# Designing a nanobody against a Legionella isomerase

The target is 5-carboxymethyl-2-hydroxymuconate Delta-isomerase from Legionella.

Target sequence: MPQLLLEYSANVIEKDKVTAVFPLLHAVLSQDLPAQLGNCKSRAVECKDYYIADGQPQQAFILVNLTILAGRSEETLQKVGEKLMAVLRQHFSASLNKLQLQIFLEIDVLEKRYFKITSAEPELKL

Starting nanobody, numbered sequentially along the chain: QVQLQESGGGLVQAGGSLRLSCAASRSISNLLGMNWYRQPPGMQRELVATIWSDGNTIYADSVKGRFTISRDRARNTVYLQMNSLKPEDTGVYYCNAEPKSRSGRYLSDYWGQGTQVTVSS

The two are predicted to dock like this:
Amino acid sequence: MPQLLLEYSANVIEKDKVTAVFPLLHAVLSQDLPAQLGNCKSRAVECKDYYIADGQPQQAFILVNLTILAGRSEETLQKVGEKLMAVLRQHFSASLNKLQLQIFLEIDVLEKRYFKITSAEPELKL
Amino acid sequence: QVQLQESGGGLVQAGGSLRLSCAASRSISNLLGMNWYRQPPGMQRELVATIWSDGNTIYADSVKGRFTISRDRARNTVYLQMNSLKPEDTGVYYCNAEPKSRSGRYLSDYWGQGTQVTVSS
């Protein structure tokens, strides 16, 4: 872990480049949590069926959920949150300027019940 | 008001190097980071590199290992060293200063006017 889920309303302008934000977010996580880069995983979900407030079509959302293991200080999580939000704000700036976009970041901390299996490294055949 | 001025752009052959500079008119307090963006011809502006106030850096995948962002605090200047330049690096390069939010309120960014970088094949 860390794990990122980015959910967005289908009217977001940058929908063809959403996944391009993930390398930048992973750089923040690897430096400032810190986390091993090889443990960072991200996915994006386009929400084609959505409703915001009173349903006006210019309203949009991006919801980012970061899940991490326990052990980081509040100061670390605040700094990470600020940097992740800065990256998101700039990446989705067209939607921020042209729509009524709201961007959210949630940081969830998991306790000890976390299980992982990794593929074996492929053997080199001669 | 803080003004940002880019310099160091120009025409260079592929494989060449350029160093961009971004001078701030005065020190910026409560800064989260300084950024370089580029806008390729006919494309949206994209992040190139960030230097955070704590000195950590991030880079777009397309420039990792070729570009280096650095800072001279005494001169209020941020640099972008661009090595092994490719034609796809062509575009207008913008400097950006990003303040920390204060009491949950976003402050406006500071933007430079941009400097043209053209990489010929």

None of these binders has been made or tested, so all structures and outcomes are computed predictions.

## 1. Trp52→Glu + Tyr106→Glu

The binder's Trp52, in CDR2, rests against target Lys83, Ala86 and Val87, while its Tyr106, in CDR3, meets target Arg89. Are two glutamates harmful or helpful?

Result: Very harmful, the prediction suggests. No reliable binding arrangement emerges, plausibly because charged side chains cannot replace aromatic packing. The starting design remains the parent.

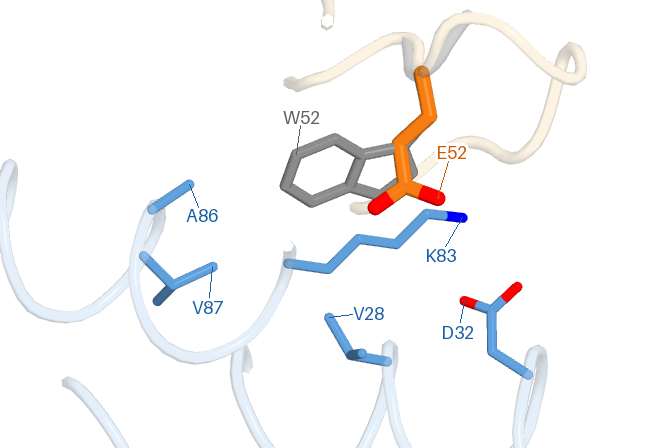
Trp52→Glu overlaid on the parent's pose, with the old side chain gray, the new one orange, and target Val28, Asp32, Lys83, Ala86 and Val87 blue. Dashes in these pictures mark polar contacts in a single prediction; the description keeps to bonds found in a majority of the models.

## 2. Asn56→Asp + Glu98→Leu

Binder Asn56 touches target Gln31 and hydrogen-bonds to Asp32; binder Glu98 touches target Ala86 and salt-bridges to Arg89. Are these mutations a help, a hindrance or neither?

Result: A predicted hindrance. Asp56 pairs with target Lys83 but sits near Asp32, where repulsion may outweigh that gain. Leu98 trades its old contacts for packing against target Gln90.

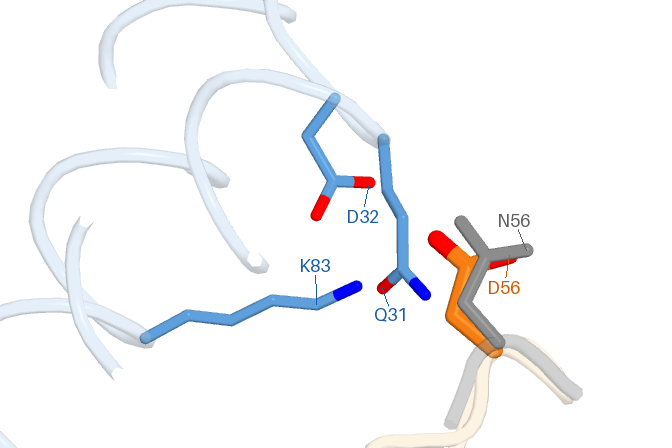
Asn56→Asp beside target Gln31, Asp32 and Lys83.

## 3. Thr57→Arg + Tyr59→Met

Binder Thr57 makes a backbone hydrogen bond to target Gln31, and binder Tyr59 grazes target Leu24. Does this variant bind more tightly or more loosely?

Result: Neither; predicted binding is about the same, and the parent stays. Arg57 keeps the backbone bond, which needs no particular side chain, and Met59 makes no lasting contact.

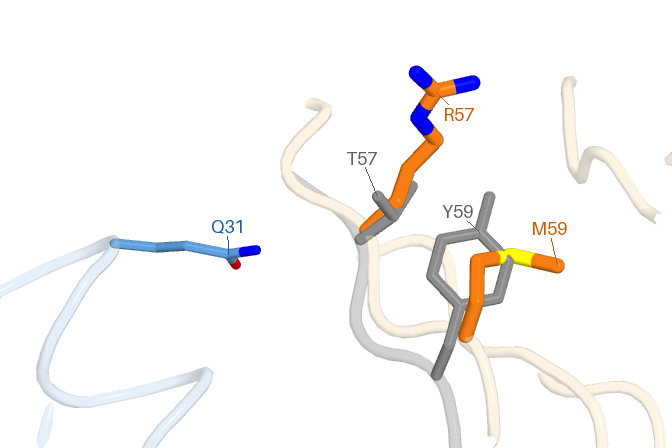
Thr57→Arg + Tyr59→Met with target Gln31.

## 4. Gly33→Ala + Pro99→Val

Neither Gly33 in the binder's CDR1 nor Pro99 in its CDR3 consistently touches the target. Is replacing them harmful or helpful to the complex?

Result: Helpful, as modelled, and this variant becomes the parent. The new residues also lack steady contacts, but binder Leu107 now meets target Ala86, and binder Glu98 exchanges its salt bridge with target Arg89 for packing and a hydrogen bond at Gln90. The mutations may act indirectly by reshaping the loops.

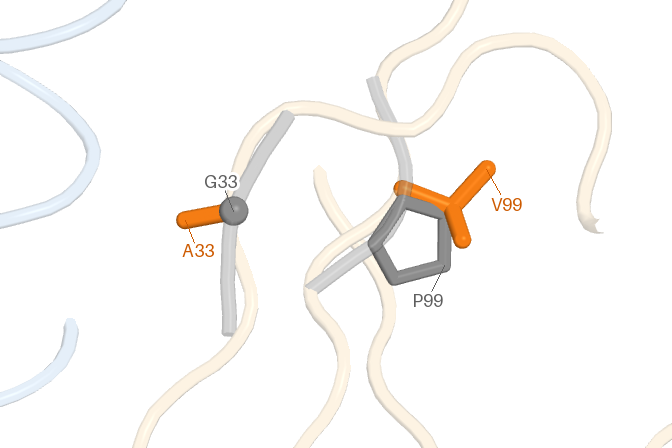
Gly33→Ala + Pro99→Val, with no target residue close enough to draw.

## 5. Glu98→Asp + Arg105→Tyr + Tyr106→Ser + Leu107→Phe

Binder Glu98 engages target Gln90, and binder Leu107 lies against target Ala86 and Arg89. This parent's Arg105 and Tyr106 lack steady contacts. Is the CDR3 revision harmful or helpful?

Result: Helpful, by prediction, so all four mutations carry forward. Asp98 touches target Ala86 and hydrogen-bonds to Gln90, while Tyr105 hydrogen-bonds to target Gln78. Phe107 covers target Glu82 and Met85 and makes a backbone hydrogen bond to Arg89. Ser106 stays unengaged. Broader coverage of this target helix probably helps, though no mutation can be credited alone.

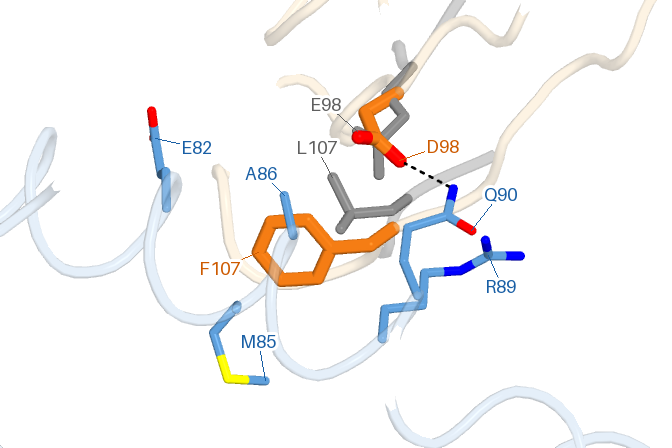
Leu107→Phe + Glu98→Asp with target Glu82, Met85, Ala86, Arg89 and Gln90.

## 6. Asn56→Tyr + Gly104→Tyr

Binder Asn56 touches target Gln31 and hydrogen-bonds to Asp32; binder Gly104 skims target Gln78 and Glu82. What is your verdict on two tyrosines?

Result: A large predicted hindrance. Tyr56 lies against target Gln31 and Asp32, bonding to the Gln31 backbone instead. Tyr104 hydrogen-bonds to target Gln78, but binder Tyr105 and Phe107 lose their hydrogen bonds. The added bulk may unsettle neighboring contacts.

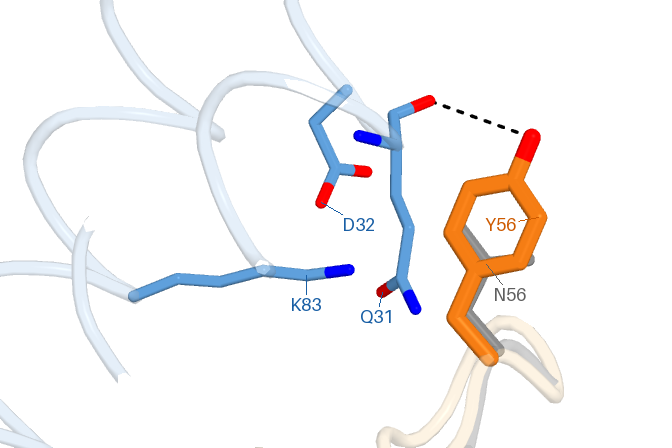
Asn56→Tyr beside target Gln31, Asp32 and Lys83.

## 7. Asp54→Thr + Asn96→Ser

Binder Asp54 forms salt bridges with target Lys79 and Lys83, despite lying near target Asp32. Binder Asn96 hydrogen-bonds to target Gln90. Would you expect tighter or looser binding from this variant?

Result: Far looser in the prediction, with no dependable pose. Removing the charge between two lysines is a plausible cause, although shortening residue 96 may contribute.

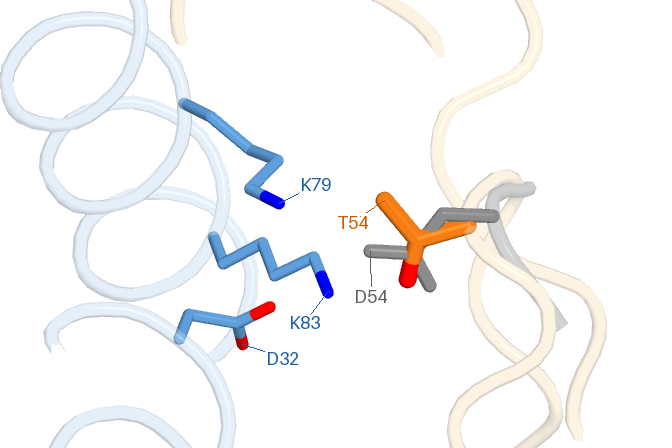
Asp54→Thr overlaid on the parent's pose, near target Asp32, Lys79 and Lys83.

## 8. Ser103→Thr + Ser108→Tyr

Binder Ser103 and Ser108 only brush target Gln78 and Arg89, respectively. Are larger side chains harmful or helpful to the complex?

Result: Harmful, as computed. Thr103 has no steady contact, Tyr108 still only brushes Arg89, and binder Tyr105 loses its bond to Gln78. The extra size seems to disturb the loop without adding packing.

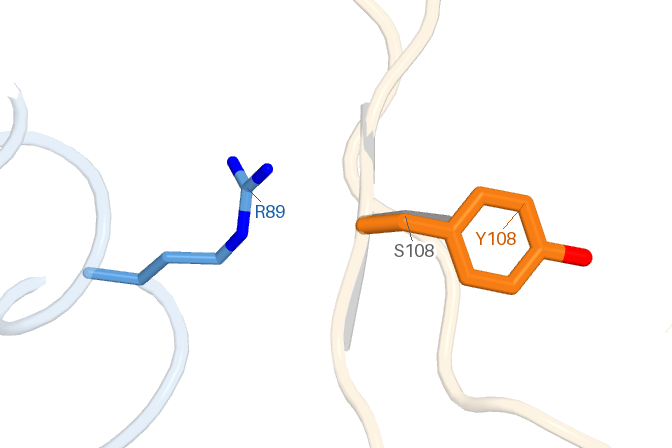
Ser108→Tyr beside target Arg89.

## 9. Ser103→Gly + Phe107→Tyr

Binder Ser103 grazes target Gln78, while binder Phe107 covers target Glu82 and Met85 and bonds through its backbone to Arg89. Is this pair harmful or helpful?

Result: Harmful, the prediction suggests. Gly103 is unengaged, and Tyr107 rests on target Met85 and Arg89 without the Glu82 contact or backbone bond. Binder Tyr105 also releases Gln78. The added hydroxyl may reposition the ring, or glycine may loosen the loop.

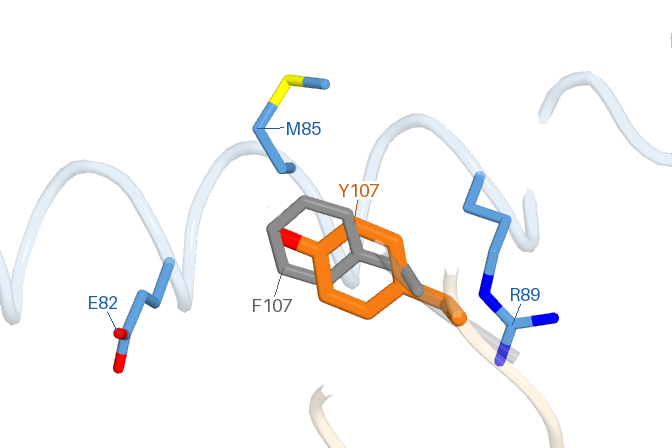
Phe107→Tyr with target Glu82, Met85 and Arg89.

## 10. Asp98→Ile + Arg102→Ser + Tyr105→Arg + Ser106→Tyr

Binder Asp98 contacts target Ala86 and Gln90, and binder Tyr105 bonds to target Gln78. The other two positions lack steady contacts. Is this set a help, a hindrance or neither?

Result: Neither, really, in the prediction, so the parent stays. Ile98 leans on Gln90, while Ser102, Arg105 and Tyr106 are unengaged. Binder Tyr37 gains a hydrogen bond to Gln90, which may compensate. The bonds from positions 98 and 105 thus appear dispensable in this combination.

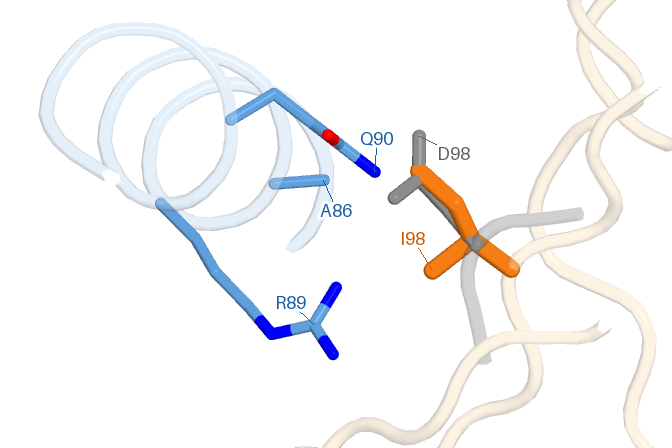
Asp98→Ile with target Ala86, Arg89 and Gln90.

## 11. Leu32→Gly + Asp54→Pro + Gly104→Tyr + Phe107→Ile

Binder Leu32 and Phe107 both press against target Glu82, which binder Gly104 skims. Binder Asp54 pairs with target Lys79 and Lys83. Does this variant hold more tightly or more loosely?

Result: Much more loosely, by prediction, and no convincing pose appears. Lost packing, lost charge and altered backbone flexibility could all contribute.

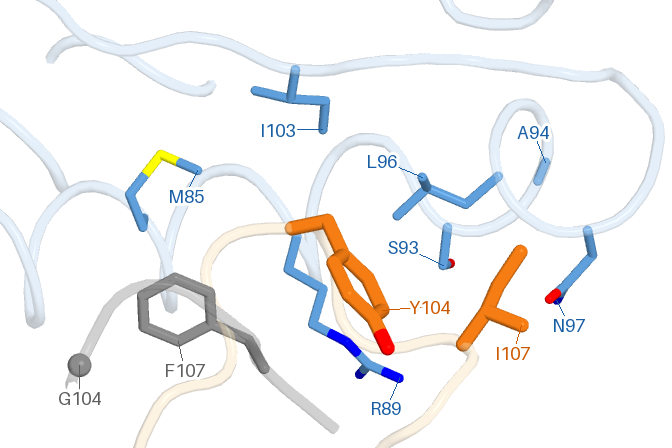
Phe107→Ile + Gly104→Tyr overlaid on the parent's pose, with target residues including Met85, Arg89, Ser93 and Leu96.

## 12. Asp54→Trp + Ile58→Leu + Gly104→Ser + Phe107→Leu

Binder Asp54 bridges the two target lysines, and binder Ile58 touches target Ala27. Binder Gly104 skims target Gln78 and Glu82, while binder Phe107 covers target Glu82 and Met85. Are these mutations harmful or helpful to the complex?

Result: Very harmful, as modelled. The pose shifts: Trp54 meets target Val28, Lys83 and Val87, and Leu58 reaches target Gln90. Ser104 and Leu107 make only glancing contacts. The new hydrophobic packing apparently cannot make up for the lost salt bridges and phenyl ring.

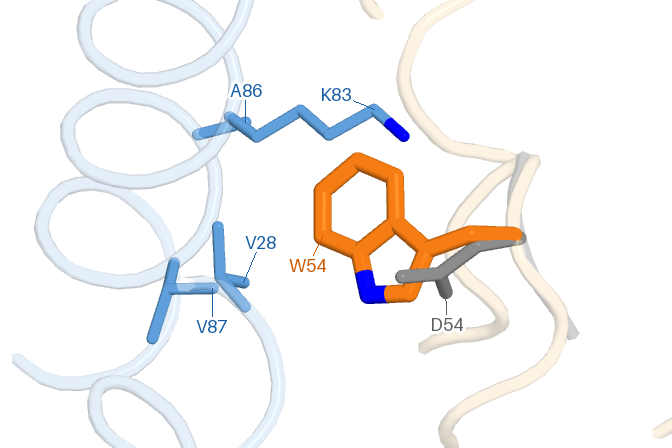
Asp54→Trp with the parent overlaid on the new pose, near target Val28, Lys83, Ala86 and Val87.

## 13. Asn56→Leu + Tyr105→Ile

Binder Asn56 and Tyr105 hydrogen-bond to target Asp32 and Gln78, respectively. Are nonpolar replacements harmful or helpful?

Result: Very harmful, according to the prediction. Leu56 only grazes target Gln31, Asp32 and Lys83, and Ile105 has no lasting contact. Leucine resembles asparagine in size but cannot hydrogen-bond through its side chain, so it probably suits this polar patch poorly.

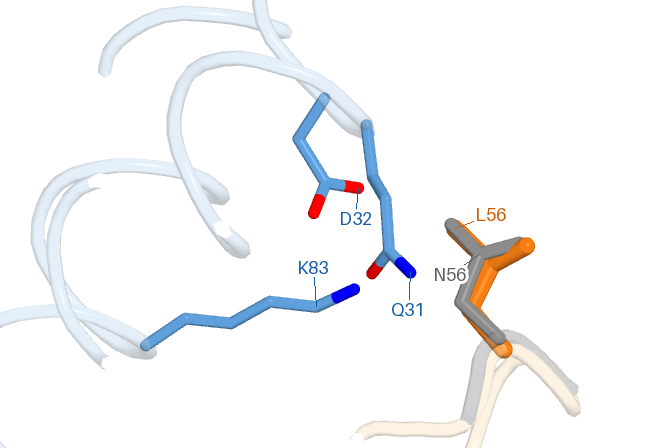
Asn56→Leu beside target Gln31, Asp32 and Lys83.

## 14. Trp52→Tyr + Gly104→Tyr

Binder Trp52 spans target Val28, Lys83, Ala86 and Val87, while binder Gly104 skims target Gln78 and Glu82. What is your verdict: help, hindrance or neither?

Result: A severe predicted hindrance, without a trustworthy pose. Tyrosine may be too small or polar to replace tryptophan, but Gly104→Tyr also appears in variants 6 and 11 and could be responsible.

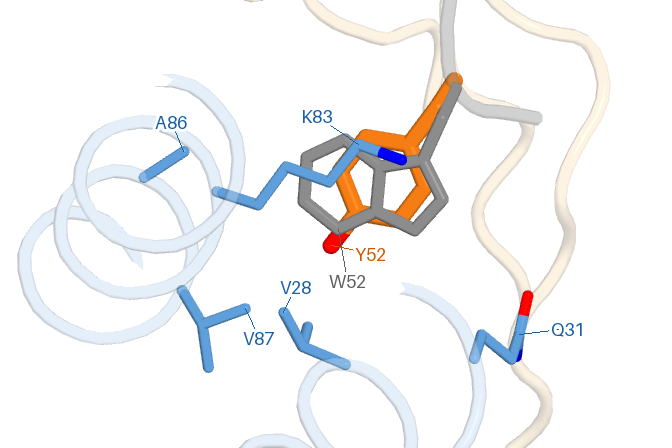
Trp52→Tyr with target Val28, Gln31, Lys83, Ala86 and Val87.

## 15. Asp54→Glu + Phe107→Val + Ser108→Pro + Asp109→Ala

Binder Asp54 pairs with both target lysines. Binder Phe107 covers target Glu82 and Met85, binder Ser108 brushes target Arg89, and binder Asp109 salt-bridges to that arginine and hydrogen-bonds to target Gln90. Is this variant's binding tighter or looser?

Result: Far looser, as computed. Glu54 keeps the bridge to target Lys83 but loses Lys79, suggesting that geometry matters alongside charge. Val107 and Pro108 are unengaged, and Ala109 scarcely reaches Arg89, so CDR3 also gives up important-looking contacts.

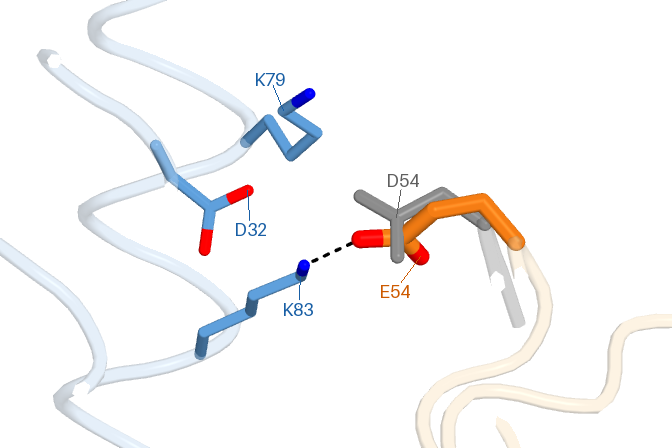
Asp54→Glu near target Asp32, Lys79 and Lys83.

## 16. Asn56→Tyr + Lys100→Asn + Gly104→Phe + Tyr105→His

Binder Asn56 bonds to target Asp32, and binder Lys100 salt-bridges to target Glu82. Binder Gly104 skims target Gln78, to which binder Tyr105 bonds. Is this combination harmful or helpful to the complex?

Result: Very harmful in the prediction. With no reliable pose, contacts cannot explain it, though losing the salt bridge and crowding positions 56 and 104 are reasonable suspects.

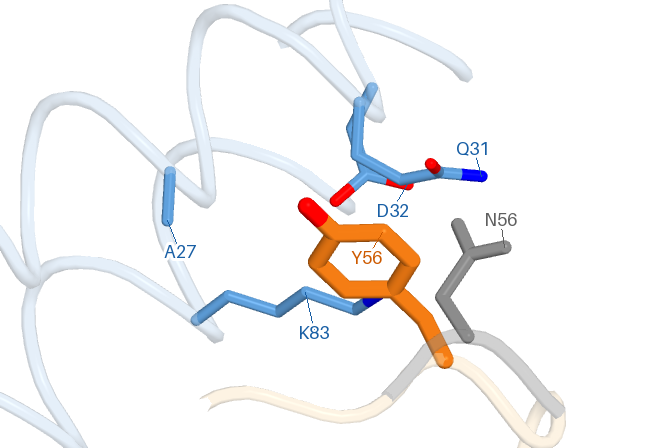
Asn56→Tyr with target Ala27, Gln31, Asp32 and Lys83.

## What the predictions favor

The best design is variant 5, carrying Gly33→Ala + Glu98→Asp + Pro99→Val + Arg105→Tyr + Tyr106→Ser + Leu107→Phe. It is predicted to bind better than the start, with moderate confidence in its interface.

Final sequence: QVQLQESGGGLVQAGGSLRLSCAASRSISNLLAMNWYRQPPGMQRELVATIWSDGNTIYADSVKGRFTISRDRARNTVYLQMNSLKPEDTGVYYCNADVKSRSGYSFSDYWGQGTQVTVSS

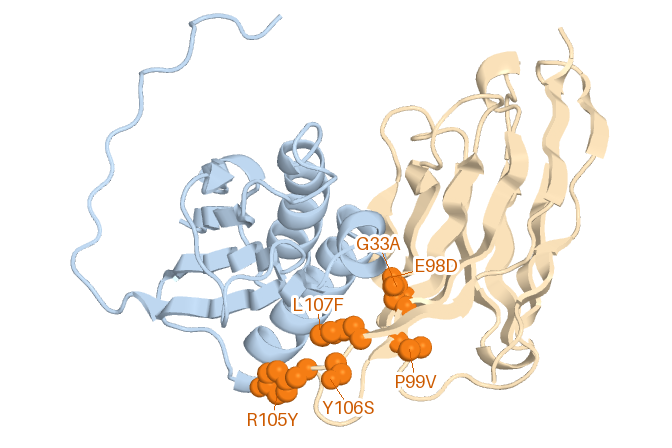
The final complex, with the target pale blue, the binder pale orange and mutated side chains as orange spheres.

Every variant combines mutations, so preferences at single positions are inferences. The predictions favor two aromatic anchors on the target's helices: binder Trp52 over target Val28, Lys83, Ala86 and Val87, and binder Phe107 over target Glu82 and Met85.

Around these, they favor matched polar partners: binder Asp54 for target Lys79 and Lys83, binder Asn56 for target Asp32, binder Lys100 for target Glu82, and binder Asp109 for target Arg89 and Gln90. The binder's Ala33 and Val99 together seem to help indirectly, while its positions 57, 59, 98, 102, 105 and 106 tolerate some change.

The predictions disfavor shrinking the aromatic anchors, adding a hydroxyl to the binder's Phe107, enlarging its Gly104, or replacing its Asp54 or Asn56, even with side chains of similar charge or size.